Nanobody variants against a thermostable hemolysin-like protein

Target, a thermostable hemolysin-like protein (possibly one domain of it): MTYQLIDLNHPQRHAVERFICERYWVHFNACLNHLPPRLIAVFEGTQIVAACGMQLAEEAPLFSEYYLNQPLEQPRHKLAEVGSMAVLSGNYLQILFVAIHQAAHDLQRQYLLFTVTRFLQLKLKRLGIQAQALAPAHEQALPESLQNLWGSYYQQQPQVFMAAVQQRWGRNPVACAPRRAAVRQVTMNQVPVSQTKVAI

Starting nanobody, numbered sequentially along the chain: QVQLQESGGGLVQAGGSLRLSCAASGTDIRINDMGWYRQAPGKQREWVAGIFPNGLTTYADFVKGRFTISRDNAKNTVFLQMNSLKPEDTAVYYCNREFSRGKQESQPWGKGTQVTVSS

Co-folded model of the target and the binder:
């Protein structure tokens, strides 16, 4: 298993976008129309098994900032947002988190911002990922052009979180693990779970 | 149809100040996020500052307190007050409604307003 950074010109860009959008559509009836120019995709052979978006904070305002009532204090060049997380099945979720951690480290991020449903909040806690809740994510905080696109997503009580990259991520994450090989033994808690749900 | 018109640029000495304006029509800046971007010759366009619907402001690291984004809702206009200008701030400055990329990036950019900072 390997992971890749997928920019707008990558040959697999469209396939990774489709993988994410299909899972949000099936699970939430959400019509995603915002994916950041940088995606992370995990491949098993030629098959996409997990993907997400990553937005560097110095490049643009972050989607999760819509939900905040005070500015972020972290230097933007040390901060990225992770969103639009999707997995082929729940047993790939830990592998996705390892890939996110490696990508964040390689991009010299100290902090990750993300908006996650209650289901994913519990999974982060189970994996030992410490994160600070910053705000609830209410759809009303979005501009009108972005409302009514999310189907049942906001019924899952998403919240904005901040996590430090330098902590351990998941069961025994290896900082600077072999590049392009975000392969870890997935835990035996395989559940046919819905795709992860994150604001863009 | 959304239309954004930038103005207020010019030539200024290092350490000086300028105030840029972005007059908007076809969109309501009270309920949409607005931002300033800049592009120097031979470089990619980069984000400078943003203002969210709730009035919260956010800034690129290089701003370091020198610039202030604001809005006048009655005039449907966004401003960028630029103080302590440096030669590195020389660029064409653009406003735009969108923070994120993807399908919403289809909105065209305006002509921008030139800011030139002499040493």

Every structure and binding effect described here was predicted by computation, not measured.

Candidate 1. The binder swaps were p.Phe52Met in CDR2 and p.Phe99Asp in CDR3. Both phenylalanines had rested against target Pro61 and Tyr66, and Phe52 also met target Glu65. Predicted binding was much weaker. In a shifted pose, Met52 lost Pro61 and Asp99 turned to target Ser145 and Leu146. Removing both aromatic rings probably left the proline and tyrosine poorly covered.

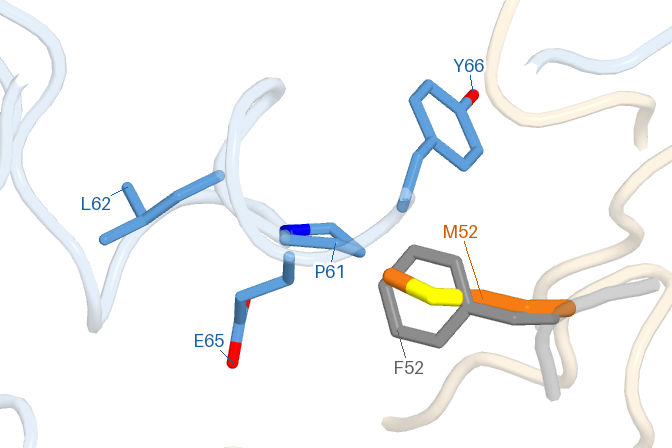
The p.Phe52Met swap beside target Pro61, Leu62, Glu65 and Tyr66, with the old side chain gray, the new one orange and target residues blue. Each close-up shows one of several predicted models, with close polar atoms joined by dashes; the text follows the consensus of the predictions, so the two can differ.

Candidate 2. This combined p.Asn32Tyr, p.Asn54His, p.Thr57Phe and p.Tyr59Gln. Binder Asn54 had hydrogen-bonded to the backbone of target Leu68, while the other three only grazed the target. The calculation strongly disfavored the set. No reliable pose emerged, so contacts could not explain the result.

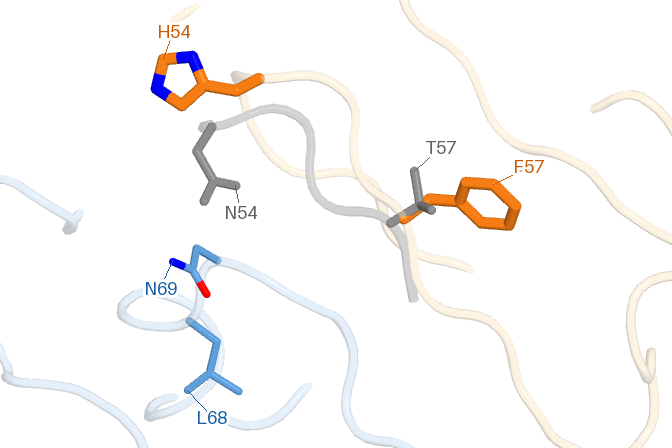
The p.Asn54His and p.Thr57Phe swaps, overlaid on the earlier pose near target Leu68 and Asn69.

Candidate 3. The swaps were p.Ile31Thr, p.Pro53Lys, p.Asn54Ile and p.Arg97Leu. Binder Pro53 had leaned on target Tyr66, Asn54 had bonded to target Leu68, Ile31 had brushed the target, and Arg97 had no lasting contact. The candidate ranked far lower. The pose moved, Lys53 left Tyr66, and Ile54 could offer no side-chain hydrogen bond, plausibly loosening the hold of CDR2.

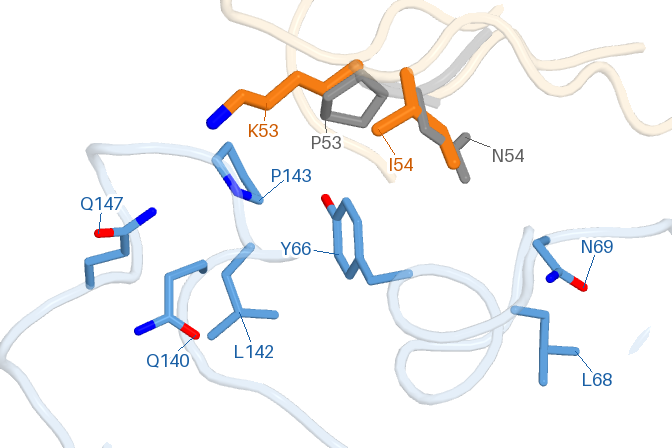
The p.Pro53Lys and p.Asn54Ile swaps with target Tyr66, Leu68 and Pro143.

Candidate 4. Here p.Phe52Leu and p.Leu56Arg joined p.Lys103Gly and p.Gln104Gly. Binder Phe52 had covered target Pro61, Glu65 and Tyr66, and Leu56 had lain along target Leu68, Gln70 and Pro71. Binder Lys103 had met target Asn33, which Gln104 only skimmed. It underperformed badly in silico. Arg56 bonded to the target backbone at Glu65 and Leu68, but the pose shifted, the Asn54 bond disappeared and Leu52 kept only Tyr66. The smaller side chain at 52 may have filled its site poorly.

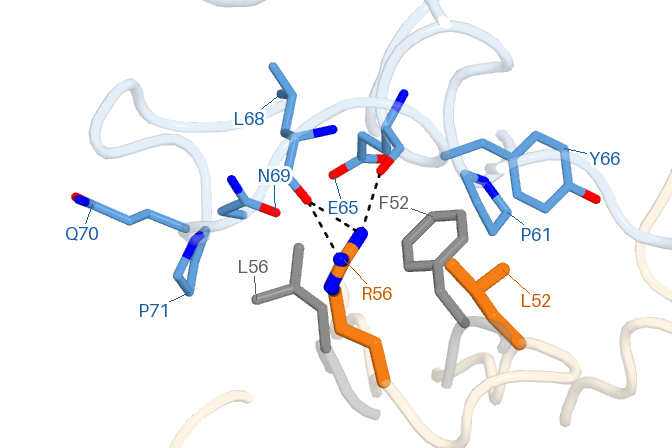
The p.Leu56Arg and p.Phe52Leu swaps beside target Pro61, Glu65, Tyr66 and Leu68.

Candidate 5. The binder received p.Asp33Ala, p.Pro53Val, p.Leu56Tyr and p.Tyr59Glu. Its Asp33 had hydrogen-bonded to target Tyr66, with Pro53 alongside, Leu56 against target Leu68 and Tyr59 just reaching target Arg76. By the model, it was far less likely to bind. It docked differently, with Ala33 and Val53 at target Glu58 and Tyr56 at target Pro61. Losing partners of Tyr66 may have unseated the original arrangement.

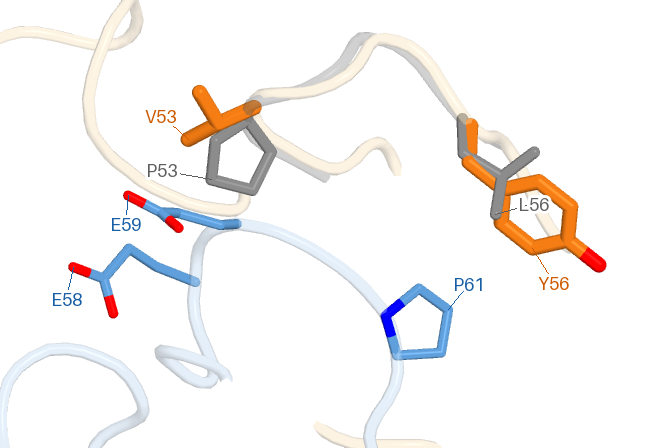
The p.Leu56Tyr and p.Pro53Val swaps near target Glu58, Glu59 and Pro61, with the old binder overlaid on the new pose.

Candidate 6. The swaps were p.Ile31Trp, p.Asp33Glu, p.Asn54Ile and p.Tyr59Arg. Binder Asp33 and Asn54 had hydrogen-bonded to target Tyr66 and Leu68, respectively, while Ile31 and Tyr59 were peripheral. The ranking fell steeply. The model could not place the binder with confidence, leaving the cause unresolved.

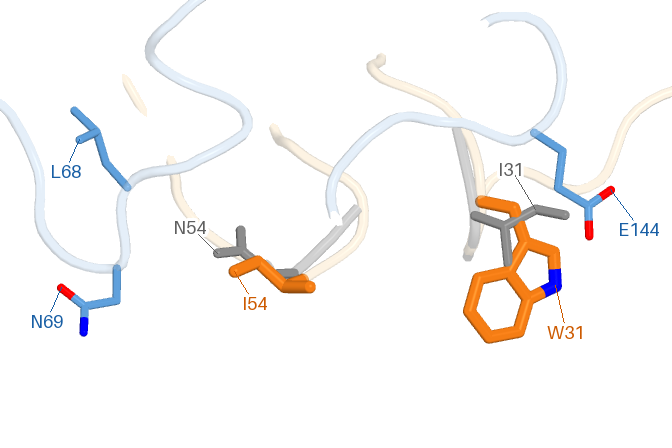
The p.Asn54Ile and p.Ile31Trp swaps, overlaid on the earlier pose near target Leu68, Asn69 and Glu144.

Candidate 7. This carried p.Phe52Leu, p.Leu56Ala, p.Phe99Leu and p.Gln104Arg. The binder's phenylalanines had shared target Pro61 and Tyr66, Leu56 had adjoined target Leu68, and Gln104 had made glancing contacts. Predicted binding was weaker. In a different pose, Leu52 met target Leu146 and Arg104 formed a salt bridge with target Glu144. That charge pair apparently did not replace the hydrophobic contacts given up.

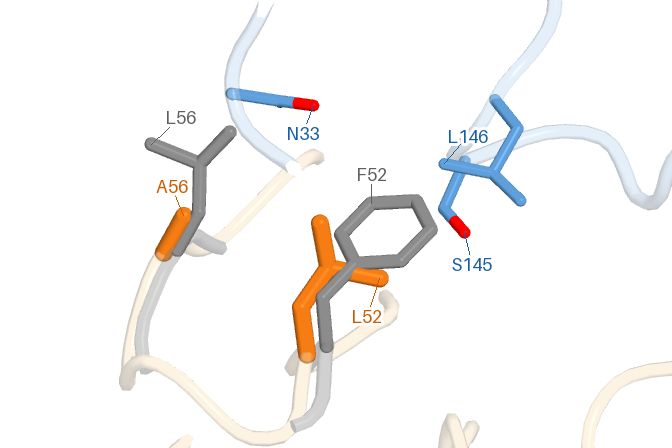
The p.Phe52Leu and p.Leu56Ala swaps near target Asn33, Ser145 and Leu146, with the old binder overlaid on the new pose.

Candidate 8. The pair was p.Ile31Thr and p.Thr58Val. Binder Ile31 had brushed target Pro143 and Glu144, while Thr58 had touched target Pro61 and hydrogen-bonded to target Arg76. The calculation favored the pair, which became the running best. The pose shifted, with Thr31 still peripheral and Val58 keeping Pro61 but losing the Arg76 bond. A methyl in place of a hydroxyl may suit the nonpolar proline ring, although neither swap was tested alone.

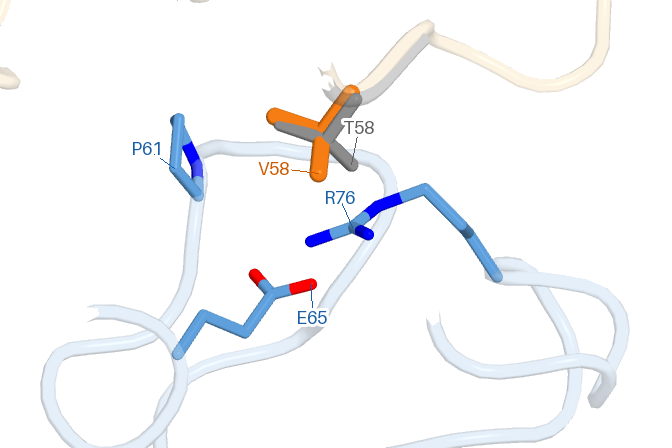
The p.Thr58Val swap beside target Pro61, Glu65 and Arg76.

Candidate 9. With Thr31 and Val58 carried forward, the swaps were p.Asn54Asp and p.Arg101His. Binder Asn54 had bonded to the target Leu68 backbone, and Arg101 had lain against and hydrogen-bonded to target Tyr66. The candidate ranked far below the running best. It yielded no trustworthy pose. Aspartate lacks asparagine's hydrogen-bond donor, but that explanation remained a guess.

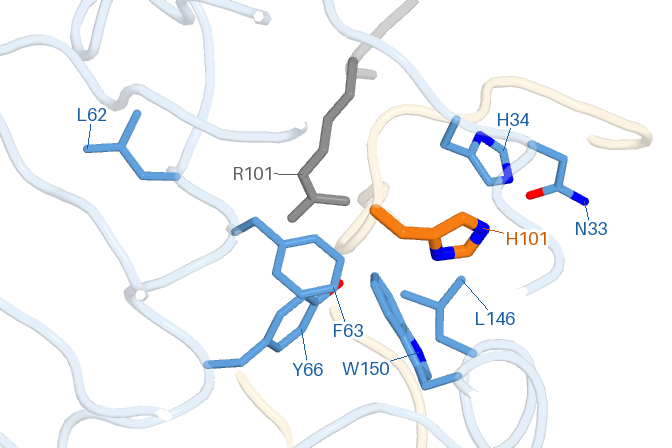
The p.Arg101His swap, overlaid on the earlier pose near target His34, Phe63 and Tyr66.

Candidate 10. This paired p.Phe52Leu with p.Leu56Arg. Binder Phe52 had spanned target Pro61, Glu65 and Tyr66, and Leu56 had contacted target Leu68, Gln70 and Pro71. It underperformed the running best in silico. Arg56 bonded to the target backbone at Glu65 and Leu68, and binder Asn32 to target Ser145. However, Asn54 lost its bond and Leu52 fell short of Pro61, losses that seemingly outweighed the gains.

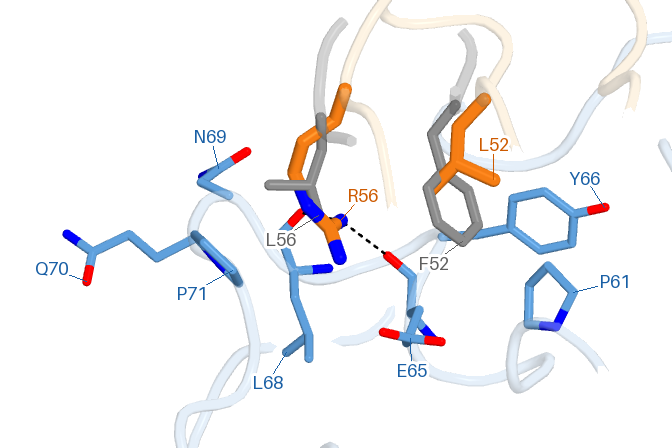
The p.Leu56Arg and p.Phe52Leu swaps with target Pro61, Glu65, Tyr66 and Leu68.

Candidate 11. The swaps were p.Phe52His and p.Val58Thr, the latter restoring the starting residue. Both outgoing binder residues had rested on target Pro61. Predicted binding weakened sharply. The pose shifted, His52 lost Pro61 and Thr58 only grazed it, though binder Glu98 now reached it. More polar side chains at 52 and 58 probably suited the proline less well.

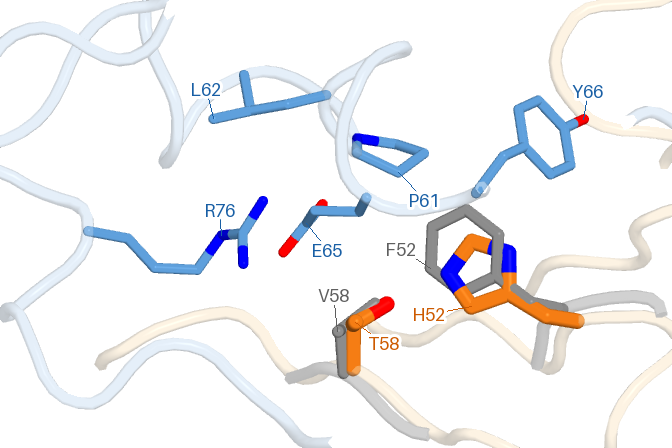
The p.Phe52His and p.Val58Thr swaps beside target Pro61, Glu65, Tyr66 and Arg76.

Candidate 12. Here p.Phe52Leu and p.Leu56Arg came with p.Glu98Val and p.Gly102Ser. Binder Phe52 had covered target Pro61, Glu65 and Tyr66, Leu56 had flanked target Leu68, Glu98 had bonded to target Ser145, and Gly102 had made faint contacts. The calculation disfavored it. In a shifted pose, Val98 reached Pro61, Ser102 met target Asn33 and Arg56 made its backbone bonds. These apparently failed to offset Leu52 leaving Pro61 and the loss of the Asn54 bond.

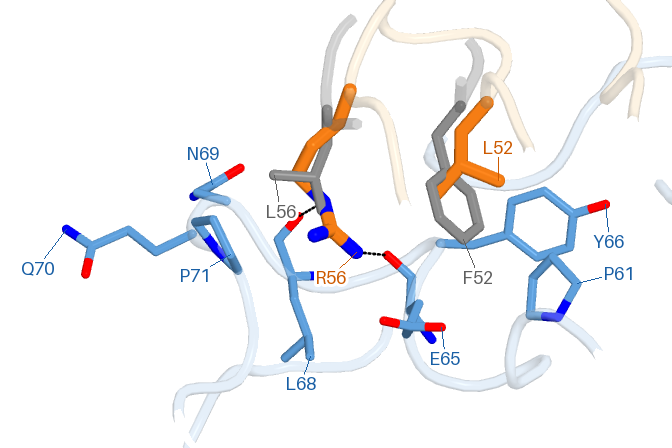
The p.Leu56Arg and p.Phe52Leu swaps near target Pro61, Glu65, Tyr66 and Leu68.

Candidate 13. The binder took p.Thr31Pro, p.Phe52Tyr, p.Glu98Asp and p.Arg101Ser. Its Thr31 had been peripheral, Phe52 and Arg101 had both contacted target Tyr66, and Glu98 had bonded to target Ser145. The model judged it less likely to bind. The pose shifted, and Tyr52 kept the phenylalanine's contacts while adding hydrogen bonds to target Glu65 and the Leu62 backbone. Asp98 and Ser101 lost their predecessors' bonds, so the cost may have lain in CDR3.

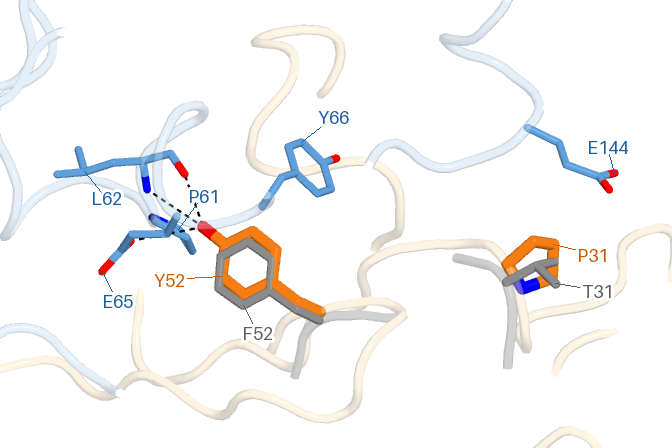
The p.Phe52Tyr and p.Thr31Pro swaps with target Pro61, Leu62, Glu65, Tyr66 and Glu144.

Candidate 14. The swaps were p.Asp33Arg, p.Leu56Arg, p.Glu98Asp and p.Gly102Ser. Binder Asp33 and Glu98 had bonded to target Tyr66 and Ser145, Leu56 had adjoined target Leu68, and Gly102 had touched little. It ranked lower. Arg33 bonded to the target backbone at Leu62, and Arg56 at Glu65 and Leu68. The original bonds from binder positions 33, 54 and 98 all vanished, probably an unfavorable exchange.

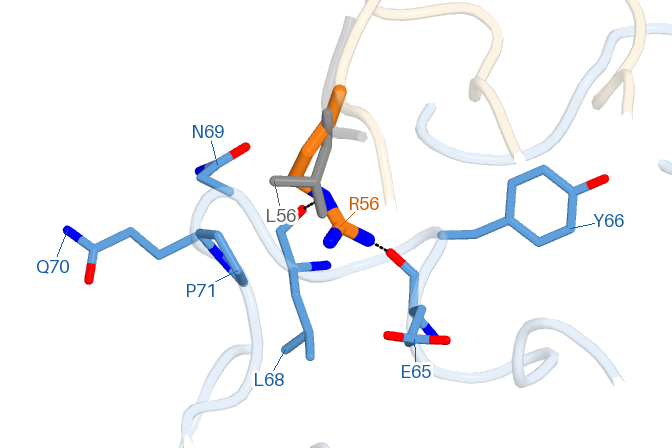
The p.Leu56Arg swap beside target Glu65, Tyr66, Leu68, Asn69 and Gln70.

Candidate 15. This joined p.Leu56Arg to p.Ser100Pro, p.Arg101Gly and p.Lys103Gly. Binder Leu56 had lain along target Leu68, Gln70 and Pro71, Arg101 had bonded to target Tyr66, and Ser100 and Lys103 had no persistent contacts. Predicted binding was stronger, and this became the running best. Arg56 bonded to the target backbone at Glu65, Tyr66 and Leu68, while the Asn54 bond was lost. Pro100 settled against target Pro61 and Tyr66, as binder Phe99 left the former and Pro53 drew back from the latter. The backbones of binder Gly101 and Gly102 bonded to the target Pro61 backbone and to target Gln55, respectively. Proline's rigidity and glycine's freedom may have let CDR3 fit more closely, though no single swap could be credited.

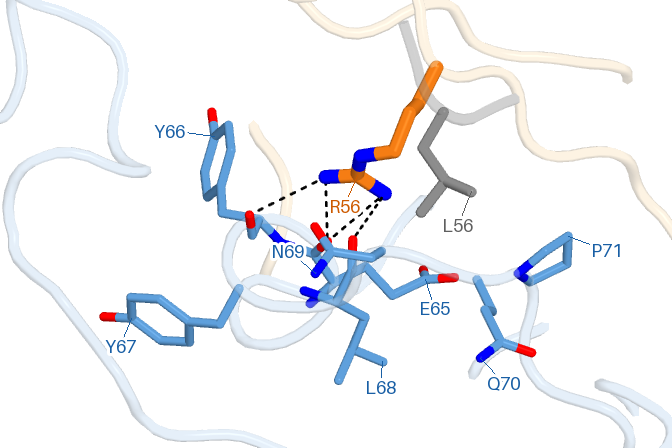
The p.Leu56Arg swap beside target Glu65, Tyr66, Tyr67, Leu68 and Asn69.

Candidate 16. With those four swaps retained, the next were p.Asp33Gln, p.Arg56Trp, p.Glu98Tyr and p.Gly103Ala. Binder Asp33 had bonded to target Tyr66, Arg56 to the nearby backbone, Glu98 had met target Pro61, and Gly103 had skimmed target His34 and Leu35. The calculation heavily disfavored the set. Trp56 lay along target Leu68 to Pro71 without hydrogen bonds, and Gln33 made none either. The pose shifted and Pro100 lost its contacts, perhaps displaced as bulky Tyr98 took hold of Pro61.

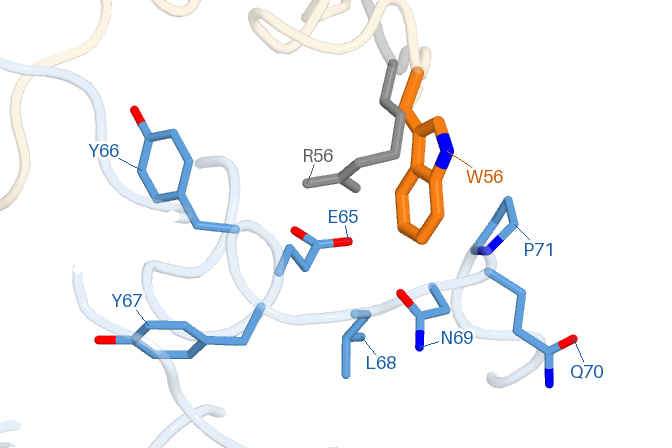
The p.Arg56Trp swap beside target Glu65, Tyr66 and Leu68 through Pro71.

Candidate 17. The pair was p.Phe52Leu and p.Pro53Ile. Binder Phe52 had covered target Pro61, Glu65 and Tyr66, while Pro53 had only brushed target Tyr66 and Pro143. It underperformed in silico. Ile53 pressed against Pro143, and Leu52 kept Pro61 but lost Glu65. Binder Gly103 gained a backbone bond to target Leu35 as Gly102 lost its bond to target Gln55. Leucine again seemed an incomplete substitute for the ring.

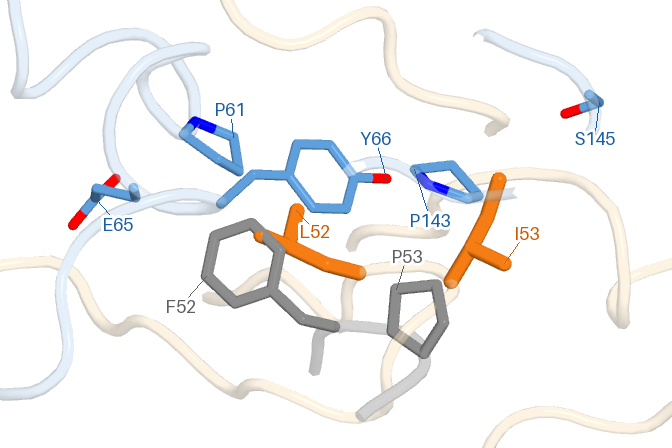
The p.Phe52Leu and p.Pro53Ile swaps near target Pro61, Glu65, Tyr66 and Pro143.

Candidate 18. The swaps were p.Phe52Leu, p.Pro100Ser, p.Gly101Phe and p.Gly103Lys. Binder Phe52 and Pro100 had shared target Pro61 and Tyr66, Gly101 had bonded to the Pro61 backbone, and Gly103 had been peripheral. By the model, binding was much less likely. Phe101 reached target Leu35, Phe63 and Ile200, but none of the swapped positions held Pro61, and Gly102 lost target Gln55. The close fit of CDR3 had probably been undone.

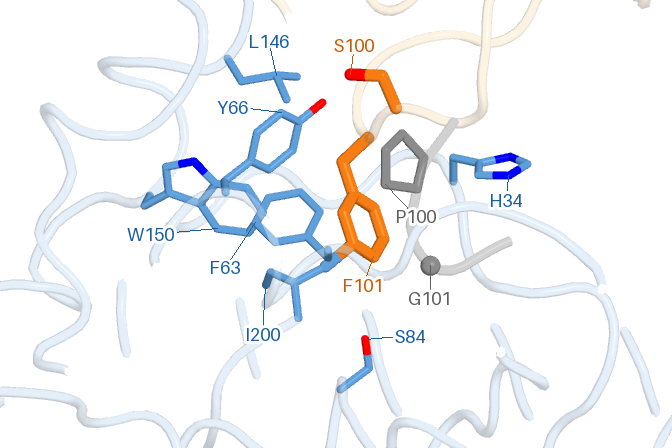
The p.Gly101Phe and p.Pro100Ser swaps near target His34, Phe63 and Tyr66, with the old binder overlaid on the new pose.

The overall best was candidate 15, carrying p.Ile31Thr, p.Leu56Arg, p.Thr58Val, p.Ser100Pro, p.Arg101Gly and p.Lys103Gly. It ranked far above the start, with a confidently predicted interface.

Final sequence: QVQLQESGGGLVQAGGSLRLSCAASGTDIRTNDMGWYRQAPGKQREWVAGIFPNGRTVYADFVKGRFTISRDNAKNTVFLQMNSLKPEDTAVYYCNREFPGGGQESQPWGKGTQVTVSS

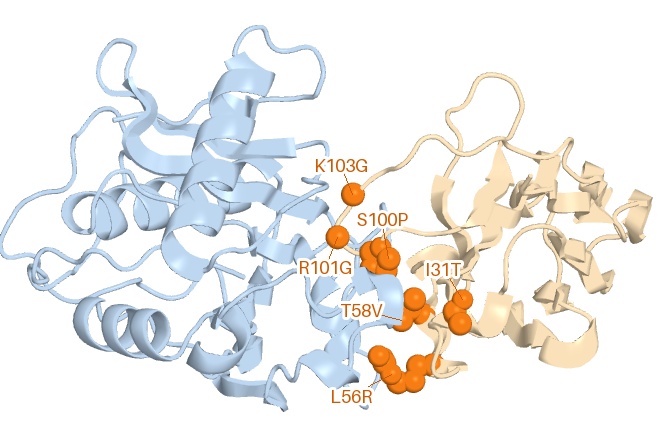
The whole final complex, with the target pale blue, the binder pale orange and side chains that differ from the start as orange spheres.

The predictions favored a binder that surrounded target Pro61 and Tyr66 with rings and nonpolar side chains: Phe52 and Pro100 against both, and Val58 and framework Trp47 against the proline. Around that core they favored short, acidic Asp33 bonding to target Tyr66, and Arg56 as a long donor to the target backbone at Glu65, Tyr66 and Leu68, although Arg56 gained only alongside the remodeled CDR3. In that loop, glycines at binder 101 and 102 supplied backbone bonds to target Pro61 and Gln55. Binder Asp61, never varied, held target Arg76 and His77.

The predictions argued against smaller or more polar residues at binder 52, bulk at 101, and giving up hydrogen bonds at 33 and 56 for surface contact alone. Every candidate that replaced binder Pro53 or Asn54 also ranked lower, though neither was a main contact in the final model. Because swaps always came in groups, these preferences remained inferences.